Researcher: The target is Prp, a ribosomal processing cysteine protease from Streptococcus, possibly just one domain of it. Its site is mostly helical, and the binder is a 78-residue minibinder.

The target sequence: MIKATISKLSNGDPVNIKIMGHAASGEYGHDVMCAAVSTLSVNLINSLEHLAAYIPKYRINDITGGEMIIDFSNLDTTPNKEIIQLLFESFLLGMTKLSEDSPEYVKTSVMTN

The starting binder: SKSPEEYAIEFLRRMTEAIRAGNTEMLRYWLEFNKALTSPKKAERAFAAAGELAEIMKDPKNADPEAVREVFKKYGLI

Predicted complex (target, then binder):
């Protein structure tokens, strides 16, 4: 099962995205969803850079069944928070939709700090 | 060689470059591809199309939105 934990502040600022269990398992349905989640996540990172001029801190580790962390602790270094919030909320909507439509493969949890 | 996932990532990156460069008709197809990834059935089609789409986008500023549209139709993404 792919688990996504997405943390944000009450003002909408993203804090952290952690995705686990997206390494390929050999099960077709799981592996298609792993590829989709990985693509959406890397697309978020690239979109933040190209469209918002913002590079979050991130780490990708495939050793333990797949782990990706996207860290927004440097968010206050940029004036482009509105664009960043839009891109982040688009990602959150996509992950929420995926977990609603494919609960056997994806669980998305949202934490407001 | 690249996997379908790697081609999809490359396609989407090139799409954001095109949008930033003023090729704004690509915004629709960027959104449609992202939407396809949130559906298991359409995600398979999106990955099948990814190599062709990445090739069309090799020069993002000058890439033809109609060529992208035709591949989307071919793979049932629209």
């Amino acid at each position: 099962m792919i688990k996504a934990t997405i943390s944000k502040l009450s003002n909408g600022d993203p804090v952290n995205i952690k995705i686990m269990g997206h390494a390929a398992s050999g099960e077709y349905g799981h592996d298609v969803m792993c590829a989709a989640v990985s693509t959406l996540s890397v697309n978020l990172i690239n979109s933040l850079e190209h469209l918002a001029a913002y590079i979050p801190k991130y780490r990708i580790n495939d050793i333990t069944g797949g782990e990706m962390i996207i860290d927004f602790s440097n968010l206050d270094t940029t004036p482009n928070k509105e664009i960043i919030q839009l891109l982040f909320e688009s990602f959150l909507l996509g992950m929420t939709k995926l977990s609603e439509d494919s609960p056997e493969y994806v669980k998305t949890s949202v934490m407001t700090n | 060689s690249k996997s379908p996932e790697e081609y999809a990532i490359e396609f989407l990156r090139r799409m954001t470059e095109a949008i930033r460069a003023g090729n704004t008709e690509m915004l629709r197809y960027w959104l449609e591809f992202n939407k396809a990834l949130t559906s298991p059935k359409k995600a398979e089609r999106a990955f099948a199309a990814a190599g062709e789409l990445a090739e069309i986008m090799k020069d993002p500023k000058n890439a033809d939105p109609e060529a992208v549209r035709e591949v989307f139709k071919k793979y049932g993404l629209i």

Modeller: The site runs from a largely nonpolar patch around target Y28, V32 and M33, past T39 and N43, to H50 and L51, with D101 and Y105 alongside. All structures and binding outcomes here are computed, not measured. Each trial is compared with the reference, the best design so far. Substitutions are always in the binder, and the residues they touch are the target's.

Researcher: The first trial changes A to Y at position 8, I to V at 9 and L to F at 37. A8 grazes T39, I9 rests on T39 and V42, and L37 on T39 and L40. Does the variant outperform the reference?

Modeller: No, it is predicted to underperform badly, and no reliable pose emerges. The added aromatic rings may crowd T39, though no substitution can be blamed individually.

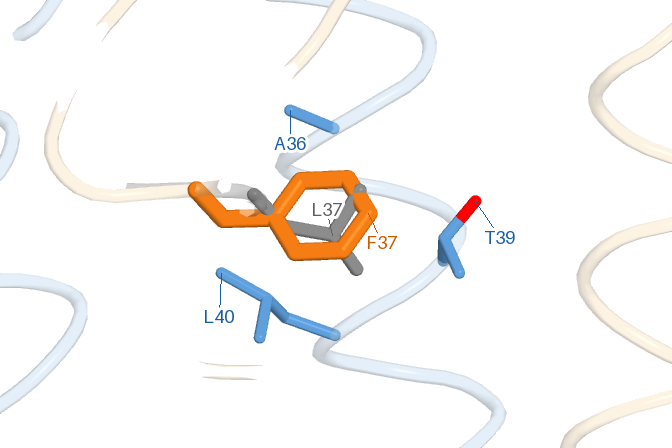
L to F at 37, laid onto the earlier pose near target A36, T39 and L40, with old side chains gray, new ones orange and target residues blue. Dashes in these pictures mark polar contacts in a single prediction; the text follows the consensus of the predictions, so the two can differ.

Researcher: Take E to N at position 44 and F to W at 47. E44 hydrogen-bonds to Y28 and touches V32, while F47 covers A35, A36 and T39. Should I expect binding to change?

Modeller: Yes, much for the worse, with no dependable placement predicted. Asparagine may fall short of Y28, or tryptophan may be too broad for this patch.

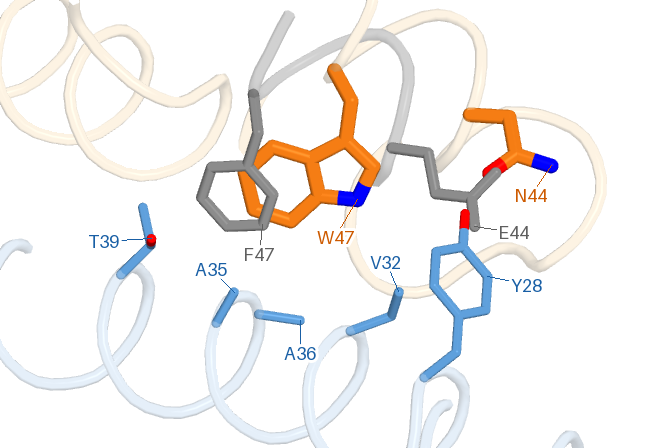
E to N at 44 and F to W at 47, with target Y28, V32, A35, A36 and T39.

Researcher: Would P to F at position 4, L to G at 27 and P to K at 40 strengthen the grip? Of these, only P40 has a steady contact, with M33.

Modeller: Yes, binding is predicted to strengthen, and this becomes the reference. F4 reaches A35, while G27 makes no steady contact. K40 keeps M33, adds Y105 and hydrogen-bonds through its backbone to D101, plausibly using the amide hydrogen that proline lacks. The credit cannot be divided.

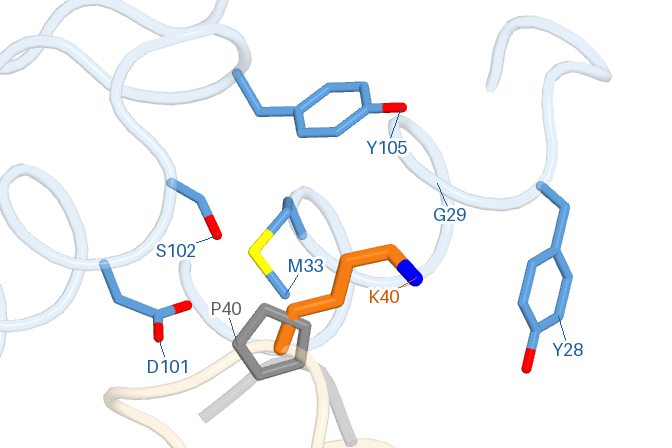
P to K at 40, with target M33, D101 and Y105.

Researcher: Consider L to F at position 12, N to S at 34 and F to L at 47. L12 touches N43, N34 hydrogen-bonds to it, and F47 sits on A35 and A36. Is binding kept, gained or lost?

Modeller: A large loss is likely, and the model finds no convincing pose. Serine may not reach N43, but changes in bulk at the other positions could matter as much.

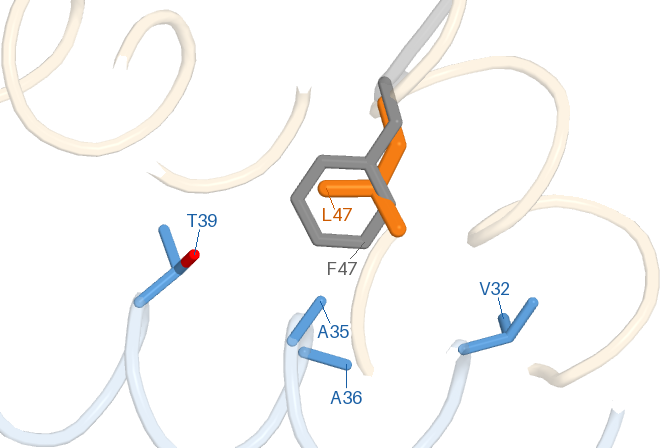
F to L at 47, with target A35, A36 and T39.

Researcher: Are F to D at position 4, A to E at 8 and E to R at 44 deleterious? F4 touches A35, A8 skims T39, and E44 bonds to Y28 beside V32.

Modeller: Yes, severely so in the prediction, which leaves the pose uncertain. New charges near largely nonpolar surface could be costly, as could reversing the charge beside Y28.

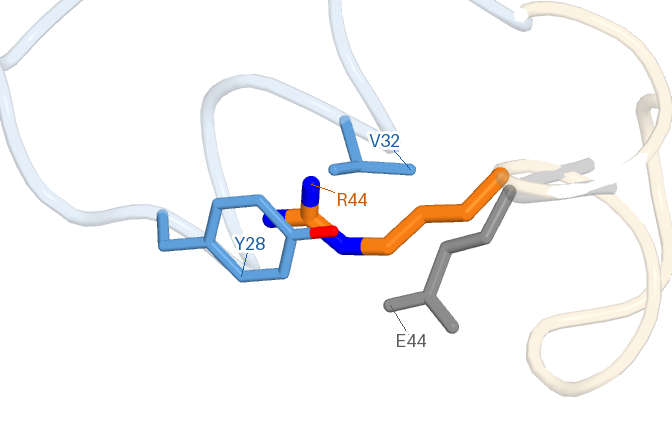
E to R at 44, laid onto the earlier pose near target Y28 and V32.

Researcher: Does I to V at position 9, with S to N at 39, beat the reference? I9 contacts T39 and V42, and the binder's loop residue S39 touches D101.

Modeller: No, it is predicted to underperform. V9 keeps the same partners and N39 adds a hydrogen bond to D101, so the contacts don't explain the drop. Valine may fill the space less well.

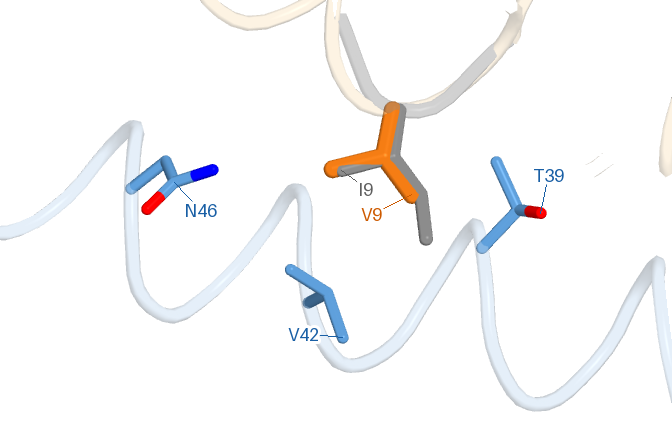
I to V at 9, with target T39, V42 and N46.

Researcher: Would R to N at position 20, W to H at 30 and E to D at 44 leave binding intact? R20 lies against H50, W30 touches and hydrogen-bonds to N43, and E44 does both with Y28 while touching V32.

Modeller: No, expect it to worsen sharply. The hydrogen bonds survive, and D44 keeps its partners. But N20 only brushes H50, H30 stops packing against N43, and binder F4 leaves A35. Smaller side chains apparently can preserve bonds while giving up useful packing.

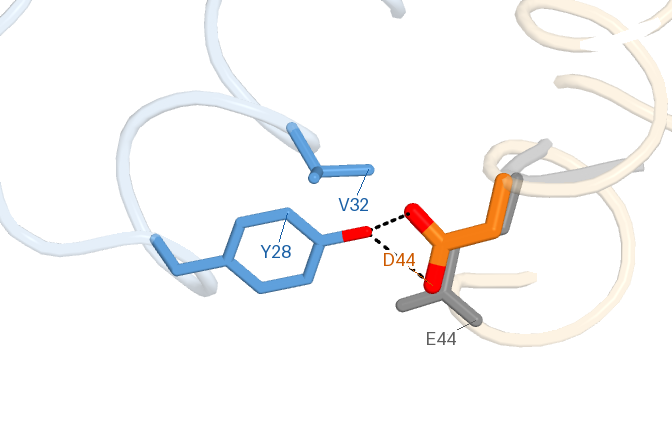
E to D at 44, with target Y28 and V32.

Researcher: Do L to I at position 12 and T to A at 16 tighten the grip? L12 meets N43, and T16 nestles against H50 and hydrogen-bonds to it.

Modeller: No, the predicted grip is far weaker. I12 still meets N43, but A16 has no steady contact. Binder I9 loses T39 and E17 loses H50, although R20 gains a bond to H50. Removing threonine's hydroxyl may unseat the first helix, but isoleucine's branching could contribute.

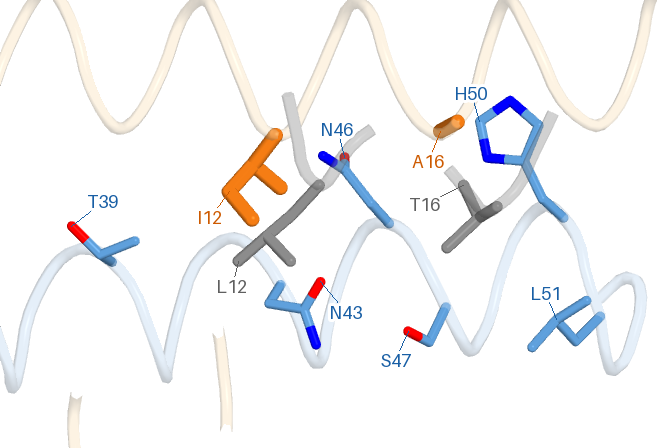
L to I at 12 and T to A at 16, with target T39, N43, S47 and H50.

Researcher: What is expected from E to M at position 5, L to M at 12 and W to F at 30? E5 touches A35, while L12 and W30 touch N43, the latter with a hydrogen bond.

Modeller: It is likely to lose much of its binding. M5 keeps A35, and M12 adds T39. F30 still touches N43 but has no ring NH to bond with. Binder T16 and E17 both lose H50, and a new bond from R20 to the H50 backbone apparently cannot compensate.

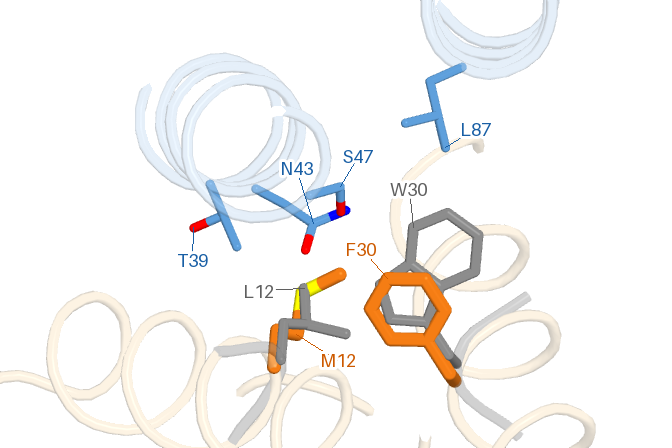
W to F at 30 and L to M at 12, with target T39 and N43.

Researcher: Is E to A at position 17 deleterious on its own? E17 leans on H50.

Modeller: Yes, the model finds it strongly deleterious. A17 makes no steady contact, and binder T16 also stops packing against H50. The glutamate probably helps hold the histidine against the first helix.

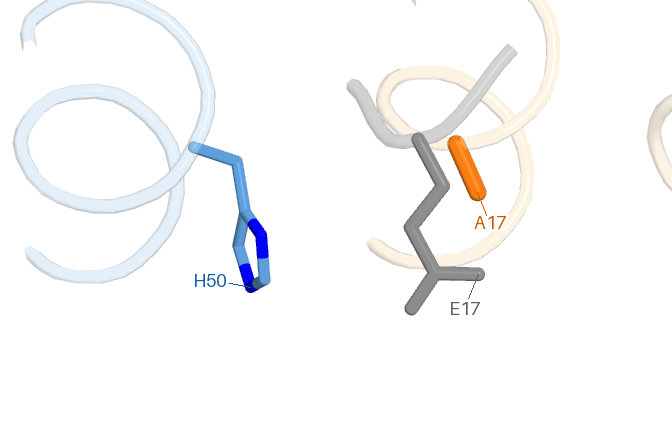
E to A at 17, with target H50.

Researcher: Is K to L at position 40 an improvement on the reference? K40 touches M33 and Y105, with its backbone bonded to D101.

Modeller: Yes, it is predicted to outperform the reference and replaces it. Binder L40 gives up Y105 but covers G29, V32 and M33, keeping the backbone bond. An uncharged, oily side chain probably suits this nonpolar patch better than lysine.

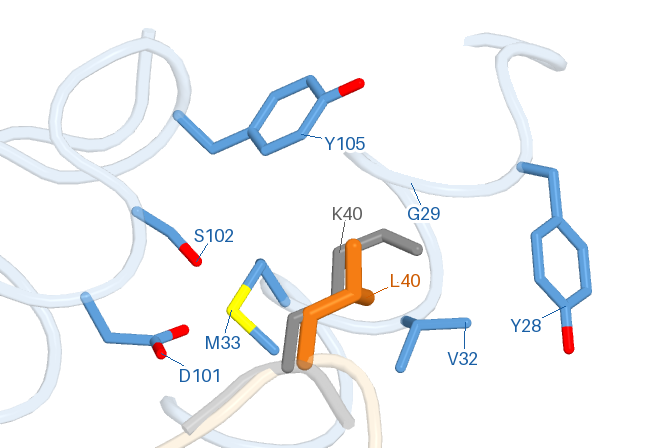
K to L at 40, with target G29, V32, M33, D101 and Y105.

Researcher: Should M to L at position 26 and N to Q at 34 alter binding? M26 has no steady contact, while N34 touches target L40 and hydrogen-bonds to N43.

Modeller: Expect a change for the better, and both are carried forward. L26 stays clear of the target, and Q34 keeps asparagine's partners. Binder W30 shifts its packing from N43 to L51, which I19 leaves. The longer amide may let the second helix settle better, though an indirect effect of L26 is possible.

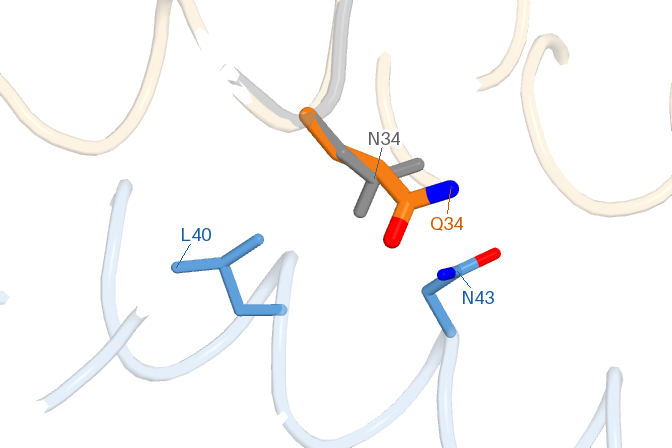
N to Q at 34, with target L40 and N43.

Researcher: Would Q to I at position 34 strengthen the hold? Q34 rests on target L40 and bonds to N43.

Modeller: No, the computed hold weakens greatly. I34 hardly reaches either residue, and binder L37 loses A36. Isoleucine's side chain cannot hydrogen-bond, and its branched shape probably fits poorly here.

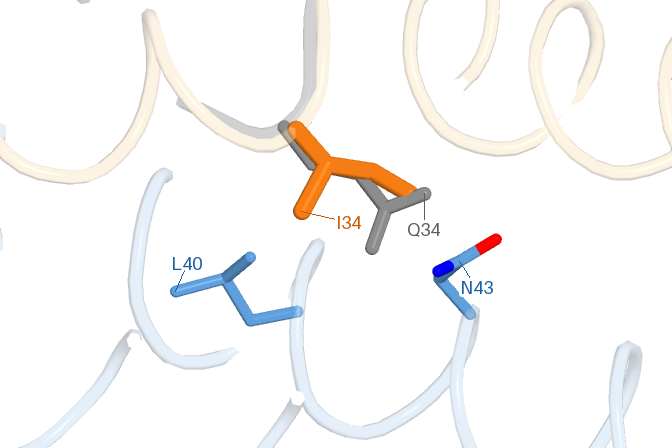
Q to I at 34, with target L40 and N43.

Researcher: With R to K at position 20 and F to W at 47, is binding kept, gained or lost? R20 contacts H50, and F47 contacts A35 and A36.

Modeller: A heavy loss is predicted. Both new residues keep those partners, but binder L37 loses A36 and binder L40 loses G29. The larger ring may prop its neighbours off the surface, although lysine's part cannot be separated.

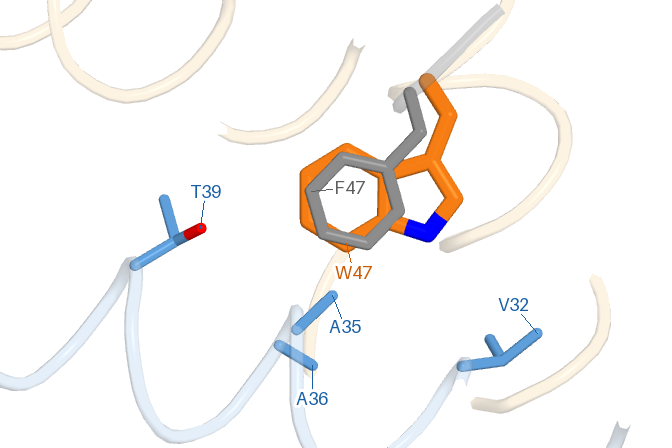
F to W at 47, with target A35, A36 and T39.

Researcher: Is A to V at position 8 harmful? A8 makes only a glancing contact with T39.

Modeller: Yes, it is expected to be very harmful. V8 packs against T39, but further along the helix binder R13 loses N46, and T16 loses S47 and its bond to H50. The extra bulk seems to act as a wedge, which would also fit the trials with tyrosine and glutamate here.

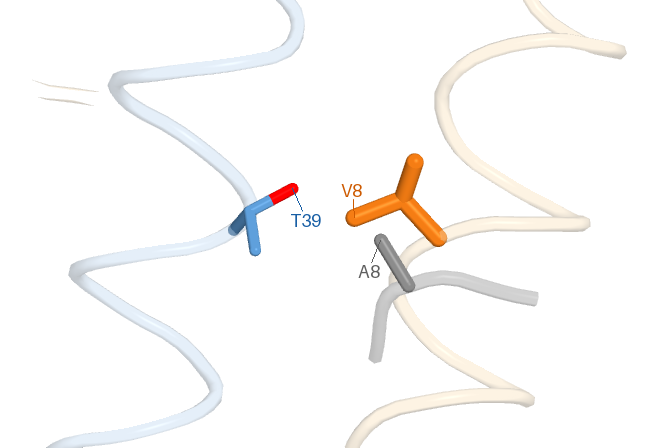
A to V at 8, with target T39.

Researcher: Does L to M at position 40 outperform the reference? Binder L40 covers G29, V32 and M33, and its backbone bonds to D101.

Modeller: No, predicted performance is on par, so leucine stays. M40 keeps all of that and adds Y105, while binder L37 loses A36. Either nonpolar side chain seems to serve.

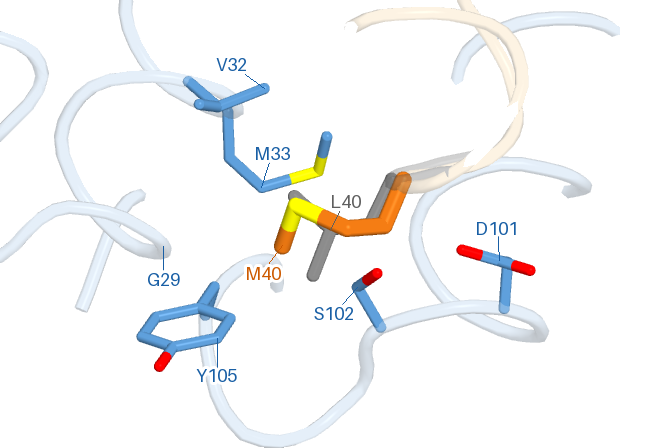
L to M at 40, with target G29, V32, M33, D101 and Y105.

Researcher: Do E to R at position 5 and Q to T at 34 leave binding as it is? E5 touches A35 and hydrogen-bonds to S38, while Q34 engages target L40 and N43.

Modeller: No, expect a steep decline. R5 keeps glutamate's contacts, but T34 scarcely meets its partners and the bond to N43 disappears. Binder L37 also loses A36. The resemblance to isoleucine at 34 points to threonine, without clearing arginine.

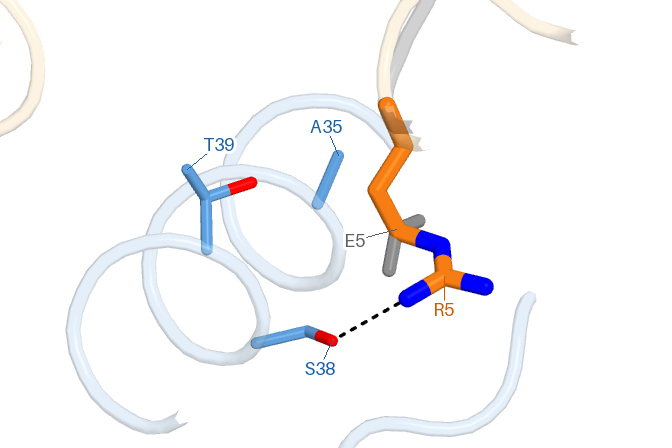
E to R at 5, with target A35, S38 and T39.

Researcher: Would I to L at position 9, with Q to T at 34, improve the grip? I9 sits on T39 and V42, and Q34 on target L40, bonded to N43.

Modeller: No, the modelled grip is much weaker. L9 keeps its partners, while T34 again falls short. Binder R13 loses N46, and T16 loses packing on S47 and H50. Threonine is again a suspect, but leucine may also shift the first helix.

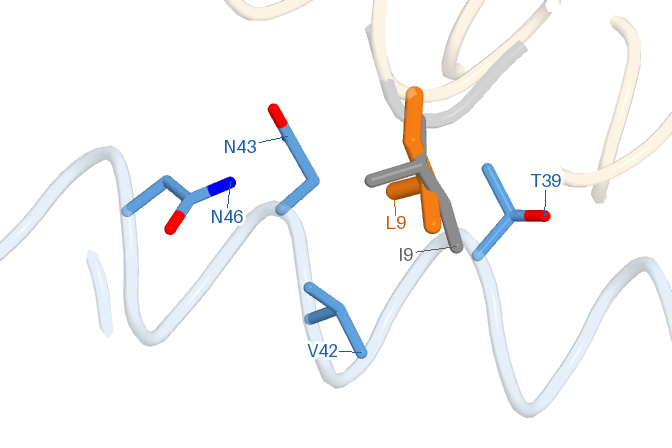
I to L at 9, with target T39, V42 and N43.

Researcher: What should I expect from L to F at position 12 alone? L12 lies against N43.

Modeller: It is likely to lose a great deal of binding. F12 keeps N43 and adds T39, but binder T16 lets go of S47 and H50. As with valine at 8, local bulk appears to lever the helix away further along.

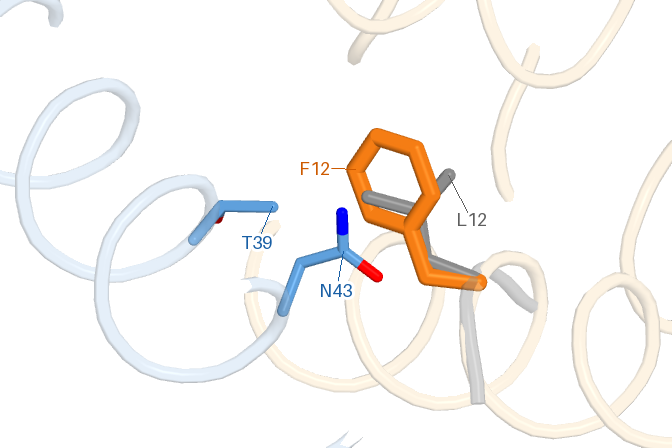
L to F at 12, with target T39 and N43.

Researcher: Which design comes out best overall?

Modeller: The one with P to F at position 4, M to L at 26, L to G at 27, N to Q at 34 and P to L at 40. It is predicted to bind far better than the start, with a confidently modelled interface.

Its sequence: SKSFEEYAIEFLRRMTEAIRAGNTELGRYWLEFQKALTSLKKAERAFAAAGELAEIMKDPKNADPEAVREVFKKYGLI

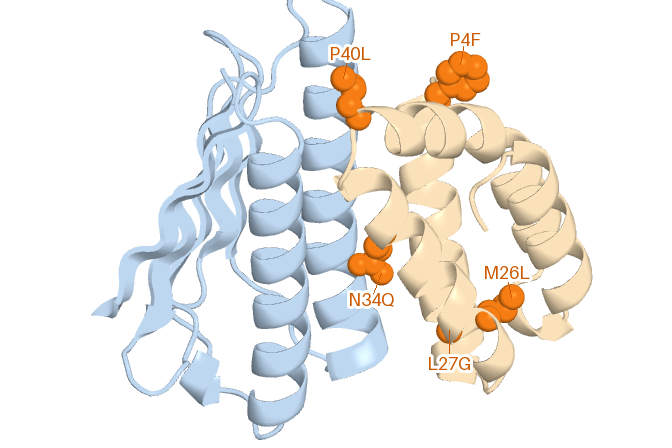
The final complex, with the target pale blue, the binder pale orange and side chains that differ from the start as orange spheres.

Researcher: What does this target want from a binder?

Modeller: The predictions favor a close-lying first helix, with small A8 and medium-sized, nonpolar I9 and L12 along target T39, V42 and N43. Binder T16 and E17, flanked by R13 and R20, hold target H50. Target N43 favors hydrogen-bonding partners, supplied by binder W30 and an amide at 34, probably best as glutamine.

Binder position 40 favors leucine or methionine over target V32 and M33, with its backbone bonded to D101. Binder E44 on target Y28, and L37 and F47 around A36, complete the interface, though they are never changed alone.

The predictions argue against extra bulk at binder positions 8 and 12, trimming the side chains around target H50, and branched isoleucine or threonine at binder position 34. A new contact is a poor bargain when it lifts the rest of the helix off the target.